# Side-chain changes in a minibinder against a Klebsiella CaiF/GrlA regulator

The binder covers a surface of helices and loops on its target, a CaiF/GrlA family transcriptional regulator from Klebsiella, where prolines and aromatic rings lie among polar and charged groups.

Target sequence: MQKPSKKPQPYKLPSEIEGTPYENAPLYLAVAYWAYLQKKAVTVSDVRKSFGISFRRASDLLEYLTEQGSKVVSAECFLLPQPTGCRLKRRAWRVSSLDNSFL

Starting 78-residue minibinder: SLEEIKRIIRVFVAGYAVEGSRISARELYNKIMAFLRGHGIRVSRREFLRILREVLREAERRGERRHARILRAILRAQ

Here is the predicted structure of the unmutated complex.
Amino acid sequence: MQKPSKKPQPYKLPSEIEGTPYENAPLYLAVAYWAYLQKKAVTVSDVRKSFGISFRRASDLLEYLTEQGSKVVSAECFLLPQPTGCRLKRRAWRVSSLDNSFL
Amino acid sequence: SLEEIKRIIRVFVAGYAVEGSRISARELYNKIMAFLRGHGIRVSRREFLRILREVLREAERRGERRHARILRAILRAQ
Repeated sequence: MQKPSKKPQPYKLPSEIEGTPYENAPLYLAVAYWAYLQKKAVTVSDVRKSFGISFRRASDLLEYLTEQGSKVVSAECFLLPQPTGCRLKRRAWRVSSLDNSFL
Repeated sequence: SLEEIKRIIRVFVAGYAVEGSRISARELYNKIMAFLRGHGIRVSRREFLRILREVLREAERRGERRHARILRAILRAQ
């Protein structure tokens, strides 16, 4: 169990981001661009693995995308289909576009 | 192009405010300038700082205290 930290957690950049302007972008925008490149919905676990960050940090970033989507990012969150009787909810996000004025 | 630069500044400041980044205000400035260059947007240091002051005034009017603090830090680093 990790203790709270006063400083930002380190993260890494997936190879898809390296060499693009997004390697200099704020983390949430880099996550948005990476998700857009996937061309399919992504989960908190996907972001966690690709950026080397905690589950909570990945979750917060993805939730932030839906808060800011109308400004820069078109993102939506939805529930993935689950087997009958499964009570666990599994969220996914799809980033369909980013504002071209950023790109 | 003025509005594009303002929008980019606001996006970077918002990300910095949300993440609580450990990078210096000078490094934040450099990242914004690198992003602008990567998108083919050319702006002098003098013009950029003028625009930054405009964004600061807007943030102060809106009561966006975190954003204003970060913008002031960038300006002080210059």

All structures and outcomes here are computed from predicted interfaces, not measured. Each variant is made from, and compared with, the parent sequence, meaning the best design so far. Changes carry forward only where stated.

## E19W

Problem: E19, in the binder's first helix, forms a salt bridge with target R57. What happens with tryptophan here?

Solution: The change is predicted to weaken binding. No reliable pose emerges, perhaps because the bulky, neutral ring cannot pair with arginine as a carboxylate does.

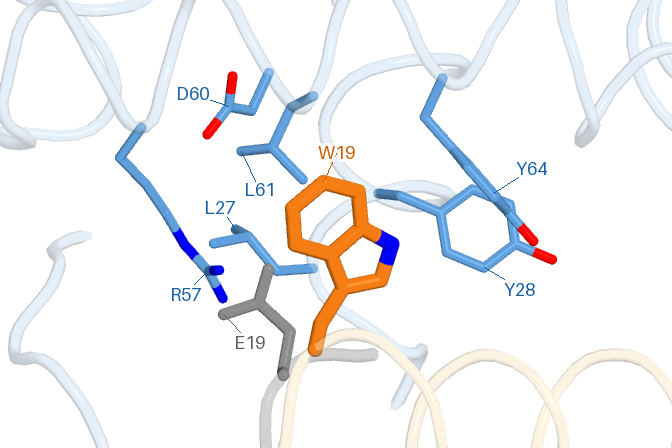
E19W, with the old side chain gray, the new one orange, and target residues including L27, R57 and Y64 blue. Throughout, dashed lines are the polar contacts of just the one model drawn; some don't hold up in repeat predictions, and the text doesn't count them.

## E19V

Problem: What if a small, nonpolar valine replaces binder E19, the partner of target R57?

Solution: Computed binding goes down, and the binder's placement is uncertain. Since valine is small, losing the carboxylate seems a likelier cause than crowding.

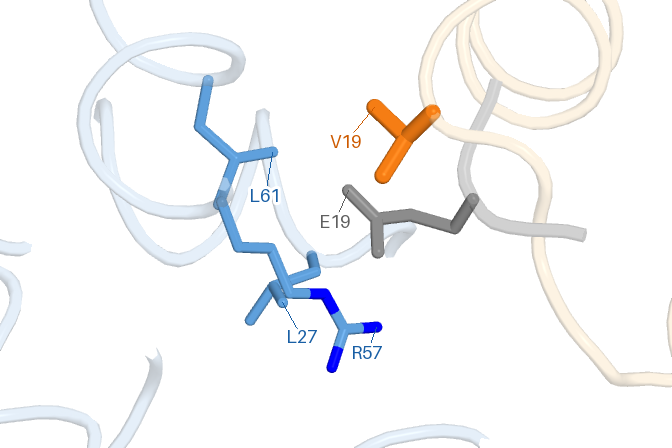
E19V beside target L27, R57 and L61.

## E19R

Problem: Arginine reverses the charge that binder E19 presents to target R57. How does the complex respond?

Solution: The reversal is predicted to destabilize it, leaving no dependable pose. Repulsion may contribute, but all three replacements share the loss of the acidic group.

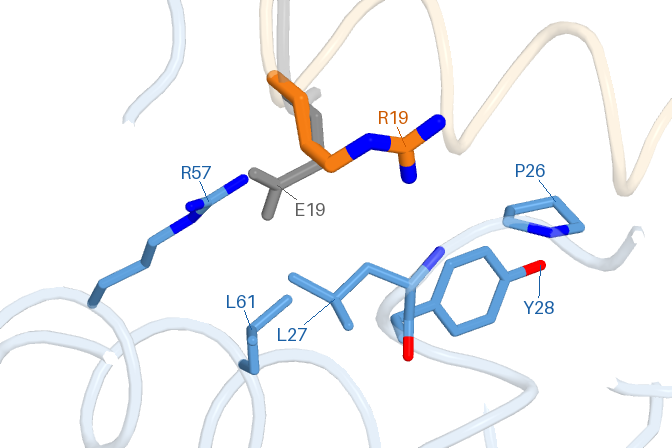
E19R laid onto the parent's pose, near target L27, Y28 and R57.

## R22L

Problem: Binder loop residue R22 rests against target P8. What does leucine do here?

Solution: It is predicted to be neutral. Leucine also rests on P8, suggesting that this contact needs no positive charge.

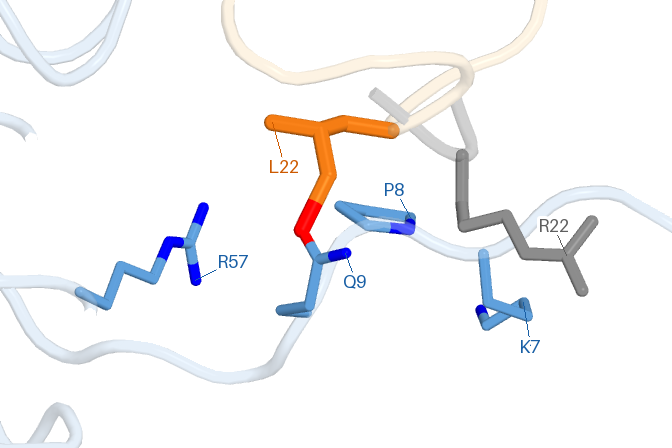
R22L near target K7, P8 and Q9, with the old binder laid onto the new pose.

## G15W

Problem: G15, in the binder's first helix, just grazes target P26 and Y28. What follows from adding tryptophan's ring?

Solution: The change is expected to reduce affinity. The binder finds no convincing position, possibly because its helix lies too close to the target for a large side chain.

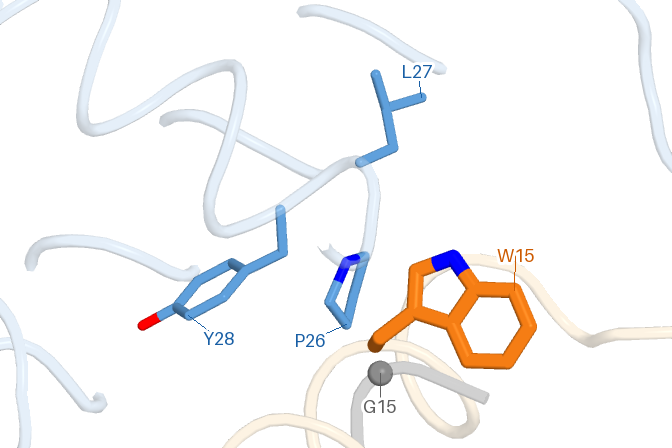
G15W beside target P26, L27 and Y28.

## R7L

Problem: On the first helix, binder R7 makes a salt bridge to target D99, hydrogen-bonds to S101 and touches F102. How does leucine compare?

Solution: Computed binding is about unchanged. Leucine meets target V72 and F102 in a shifted pose, where binder V11 gains target P26 while binder E4 and F12 lose contacts. Nonpolar packing may offset the lost polar bonds.

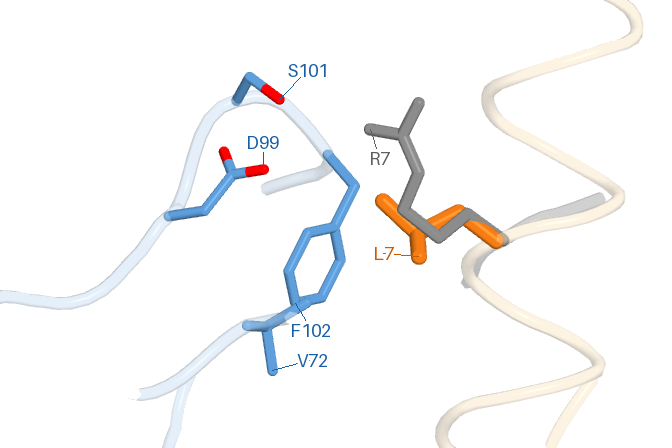
R7L among target V72, D99, S101 and F102.

## G15R

Problem: Binder G15 only brushes target P26 and Y28. How does a long, flexible arginine fare?

Solution: It is predicted to be strongly deleterious, with no trustworthy pose. As with tryptophan, space is probably short, and burying a charge could add to the cost.

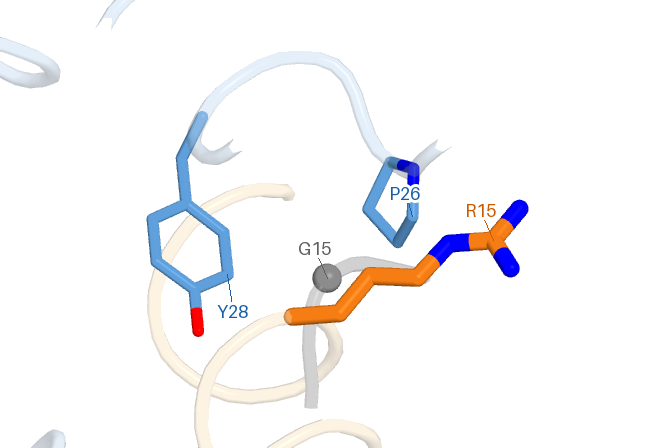
G15R beside target P26 and Y28.

## E4H and F12M

Problem: In the binder's first helix, E4 touches target S101, and F12 lies across target N24, A25 and P26. What if they become histidine and methionine, respectively?

Solution: The pair is predicted to strengthen binding greatly, and this variant becomes the parent sequence. H4 adds a hydrogen bond to the S101 backbone, while M12 touches only P26. Binder Y16 now hydrogen-bonds to the target backbone at N24 and A25, and binder R7 trades its S101 bond for one to the backbone of target K71. Methionine may make room for Y16, but neither change is tested alone.

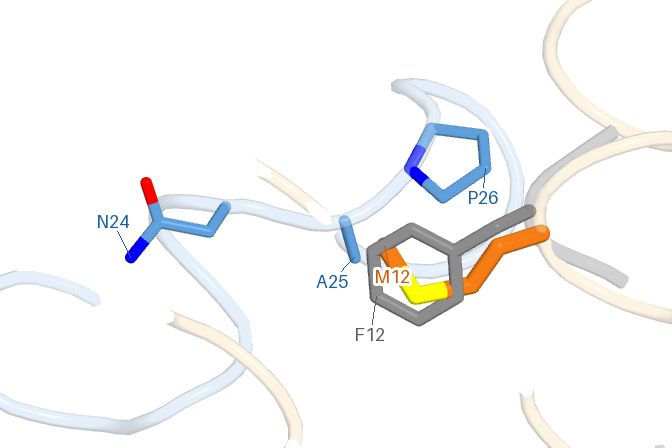
F12M beside target N24, A25 and P26.

## R22G

Problem: Binder R22 now lightly touches target K6 and K7. What happens to this loop position with glycine?

Solution: Computed binding falls sharply, and the pose is unresolved. Such faint contacts do not explain this. Since leucine is tolerated in the starting design, glycine may make the loop too flexible.

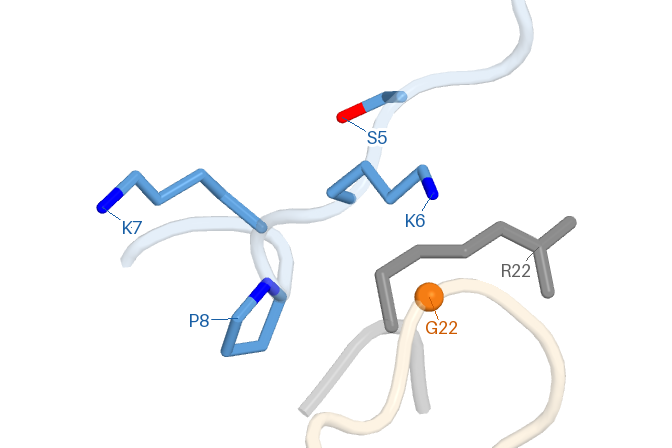
R22G laid onto the parent's pose, near target K6, K7 and P8.

## R7K and Y16N

Problem: On the first helix, binder R7 bonds to target D99 and the K71 backbone, while binder Y16 bonds to the target's N24 and A25 backbone and covers A25 and P26. What do lysine at 7 and asparagine at 16 do together?

Solution: They are predicted to destabilize the complex. In a shifted pose, K7 keeps the D99 salt bridge and exchanges K71 for target S101 and F102, while N16 has no lasting contact. Asparagine may be too short to reach, though the two effects cannot be separated.

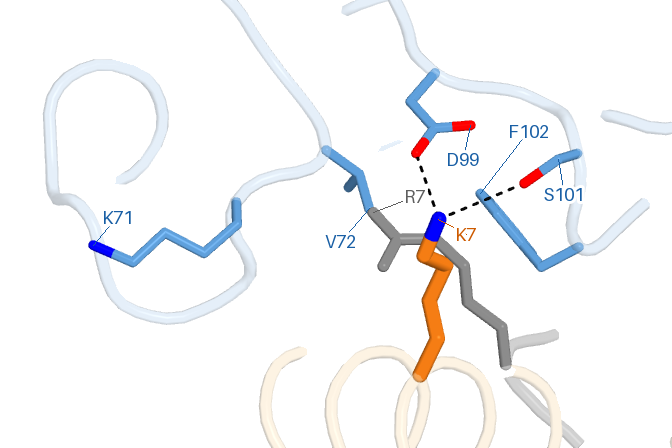
R7K among target K71, D99, S101 and F102.

## F35K

Problem: F35, in the binder's second helix, nestles among target P21, Y22, A25 and F102. What is the effect of lysine?

Solution: It is expected to reduce affinity greatly. No credible pose remains, probably because a charged group suits this nonpolar cluster poorly.

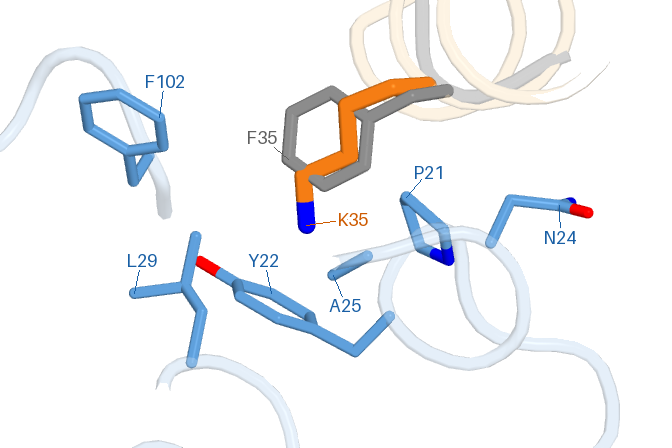
F35K laid onto the parent's pose, among target P21, Y22, A25 and F102.

## H39L

Problem: Binder H39, on the second helix, contacts target P21 and F102. How does leucine compare?

Solution: It is predicted to be beneficial and joins the parent sequence. L39 touches only P21, so added contacts are not the explanation. A nonpolar side chain may simply suit these surroundings better.

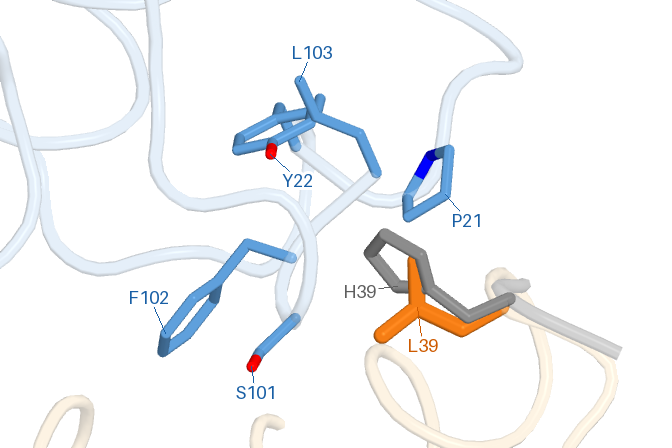
H39L near target P21, F102 and L103.

## G38V

Problem: Binder G38, also on the second helix, makes glancing contact with target P21. What does valine bring?

Solution: The change is predicted to weaken binding severely, and the binder cannot be placed reliably. The branched side chain may crowd P21 or strain the helix.

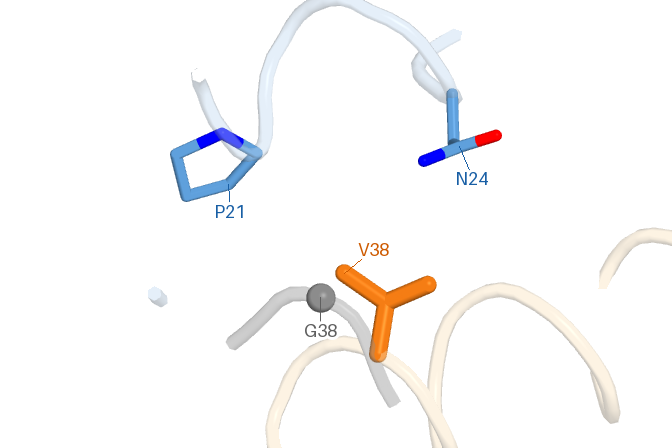
G38V beside target P21 and N24.

## K31S

Problem: K31, in the binder's second helix, leans on target N24. What if it is shortened to serine?

Solution: Computed binding drops steeply. S31 has no persistent contact, the pose moves, and binder Y16 loses its bond to target N24 and its packing on A25, although binder H4 and R7 gain contacts with target F102. Lysine's length may help hold the region around Y16 in place.

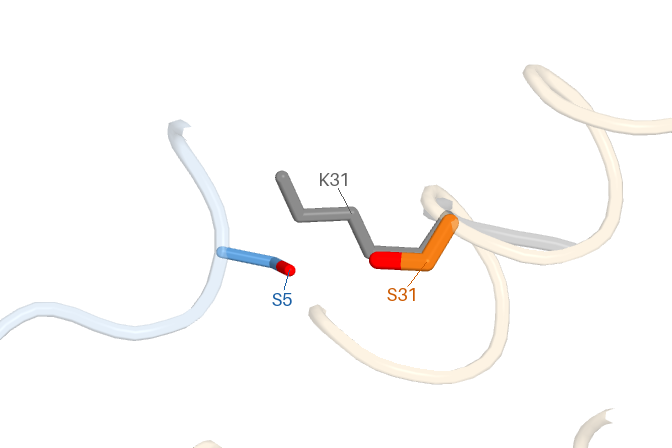
K31S with target S5, the old binder laid onto the new pose.

## L39M

Problem: Binder L39 sits against target P21. What happens with an unbranched methionine?

Solution: The change is predicted to stabilize the complex and is carried forward. M39 keeps P21 and reaches target F102 and L103, while binder R7 adds packing against target D99. The longer chain plausibly bridges these nonpolar groups.

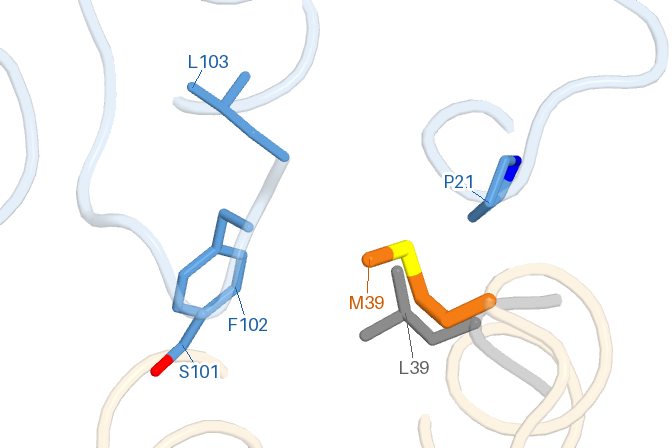
L39M among target P21, F102 and L103.

## I23M

Problem: Binder loop residue I23 has no consistent contact with the target. How does methionine fare here?

Solution: It is predicted to be highly deleterious, with no well-defined pose. Interface contacts offer no explanation; isoleucine may support the binder's own fold.

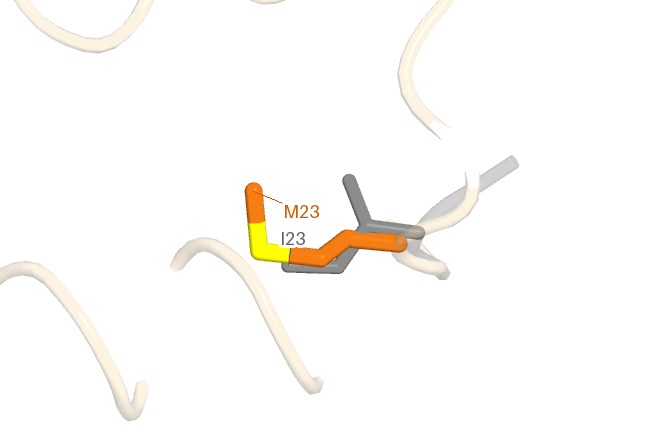
I23M laid onto the parent's pose, with no target residue close enough to draw.

## H4R

Problem: Binder H4, on the first helix, touches target S101 and hydrogen-bonds to its backbone. What does arginine do?

Solution: It is expected to enhance affinity and enters the parent sequence. R4 keeps these contacts and also bonds to the backbone of target L103, probably helped by its reach and multiple hydrogen-bond donors.

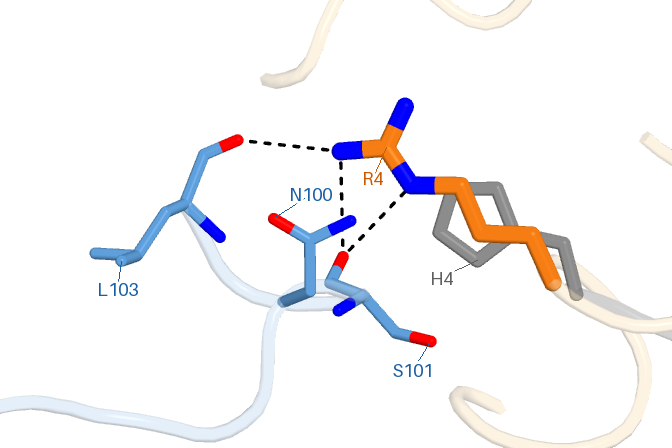
H4R beside target N100, S101 and L103.

## K31N

Problem: Binder K31 lies against target N24. What if asparagine puts an amide here?

Solution: The change is predicted to weaken binding greatly. N31 scarcely reaches N24, and binder Y16 loses its hold on target A25, though binder V11 and E19 gain packing elsewhere. As with serine, a shorter side chain appears to unsettle Y16.

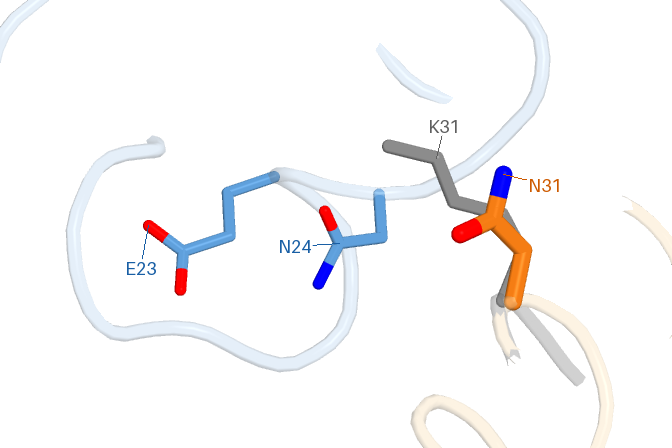
K31N beside target E23 and N24.

## What this target wants from a binder

The best design carries E4R, F12M and H39M, and its computed binding is far above that of the start.

Final sequence: SLERIKRIIRVMVAGYAVEGSRISARELYNKIMAFLRGMGIRVSRREFLRILREVLREAERRGERRHARILRAILRAQ

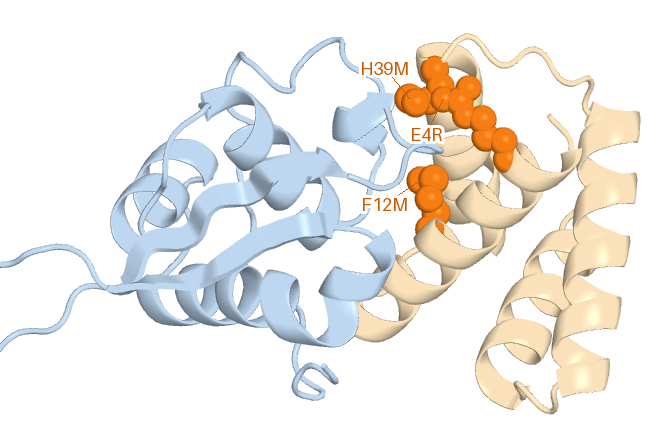
The final complex, with the target pale blue, the binder pale orange, and side chains that differ from the start as orange spheres.

The predictions favor nonpolar packing around target P21 and F102, supplied by binder I8, V11, F35 and M39. At binder position 39, methionine is preferred to leucine, and leucine to histidine. Binder M12 and V18 add packing on target P26 and Y64, respectively.

They also favor side chains that hydrogen-bond to the target's backbone: arginine at 4, glutamate at 19 and probably tyrosine at 16, with a long lysine at 31 apparently supporting Y16. Binder E19 pairs with target R57 at the start but bonds to the backbone of target L27 in the final design. Binder positions 7 and 22 tolerate leucine, at least in the starting design.

The predictions disfavor bulk at binder G15 and G38, lysine at 35, short side chains at 31, and glycine at 22 or methionine at 23 in the loop. A residue with little target contact is not necessarily free to change.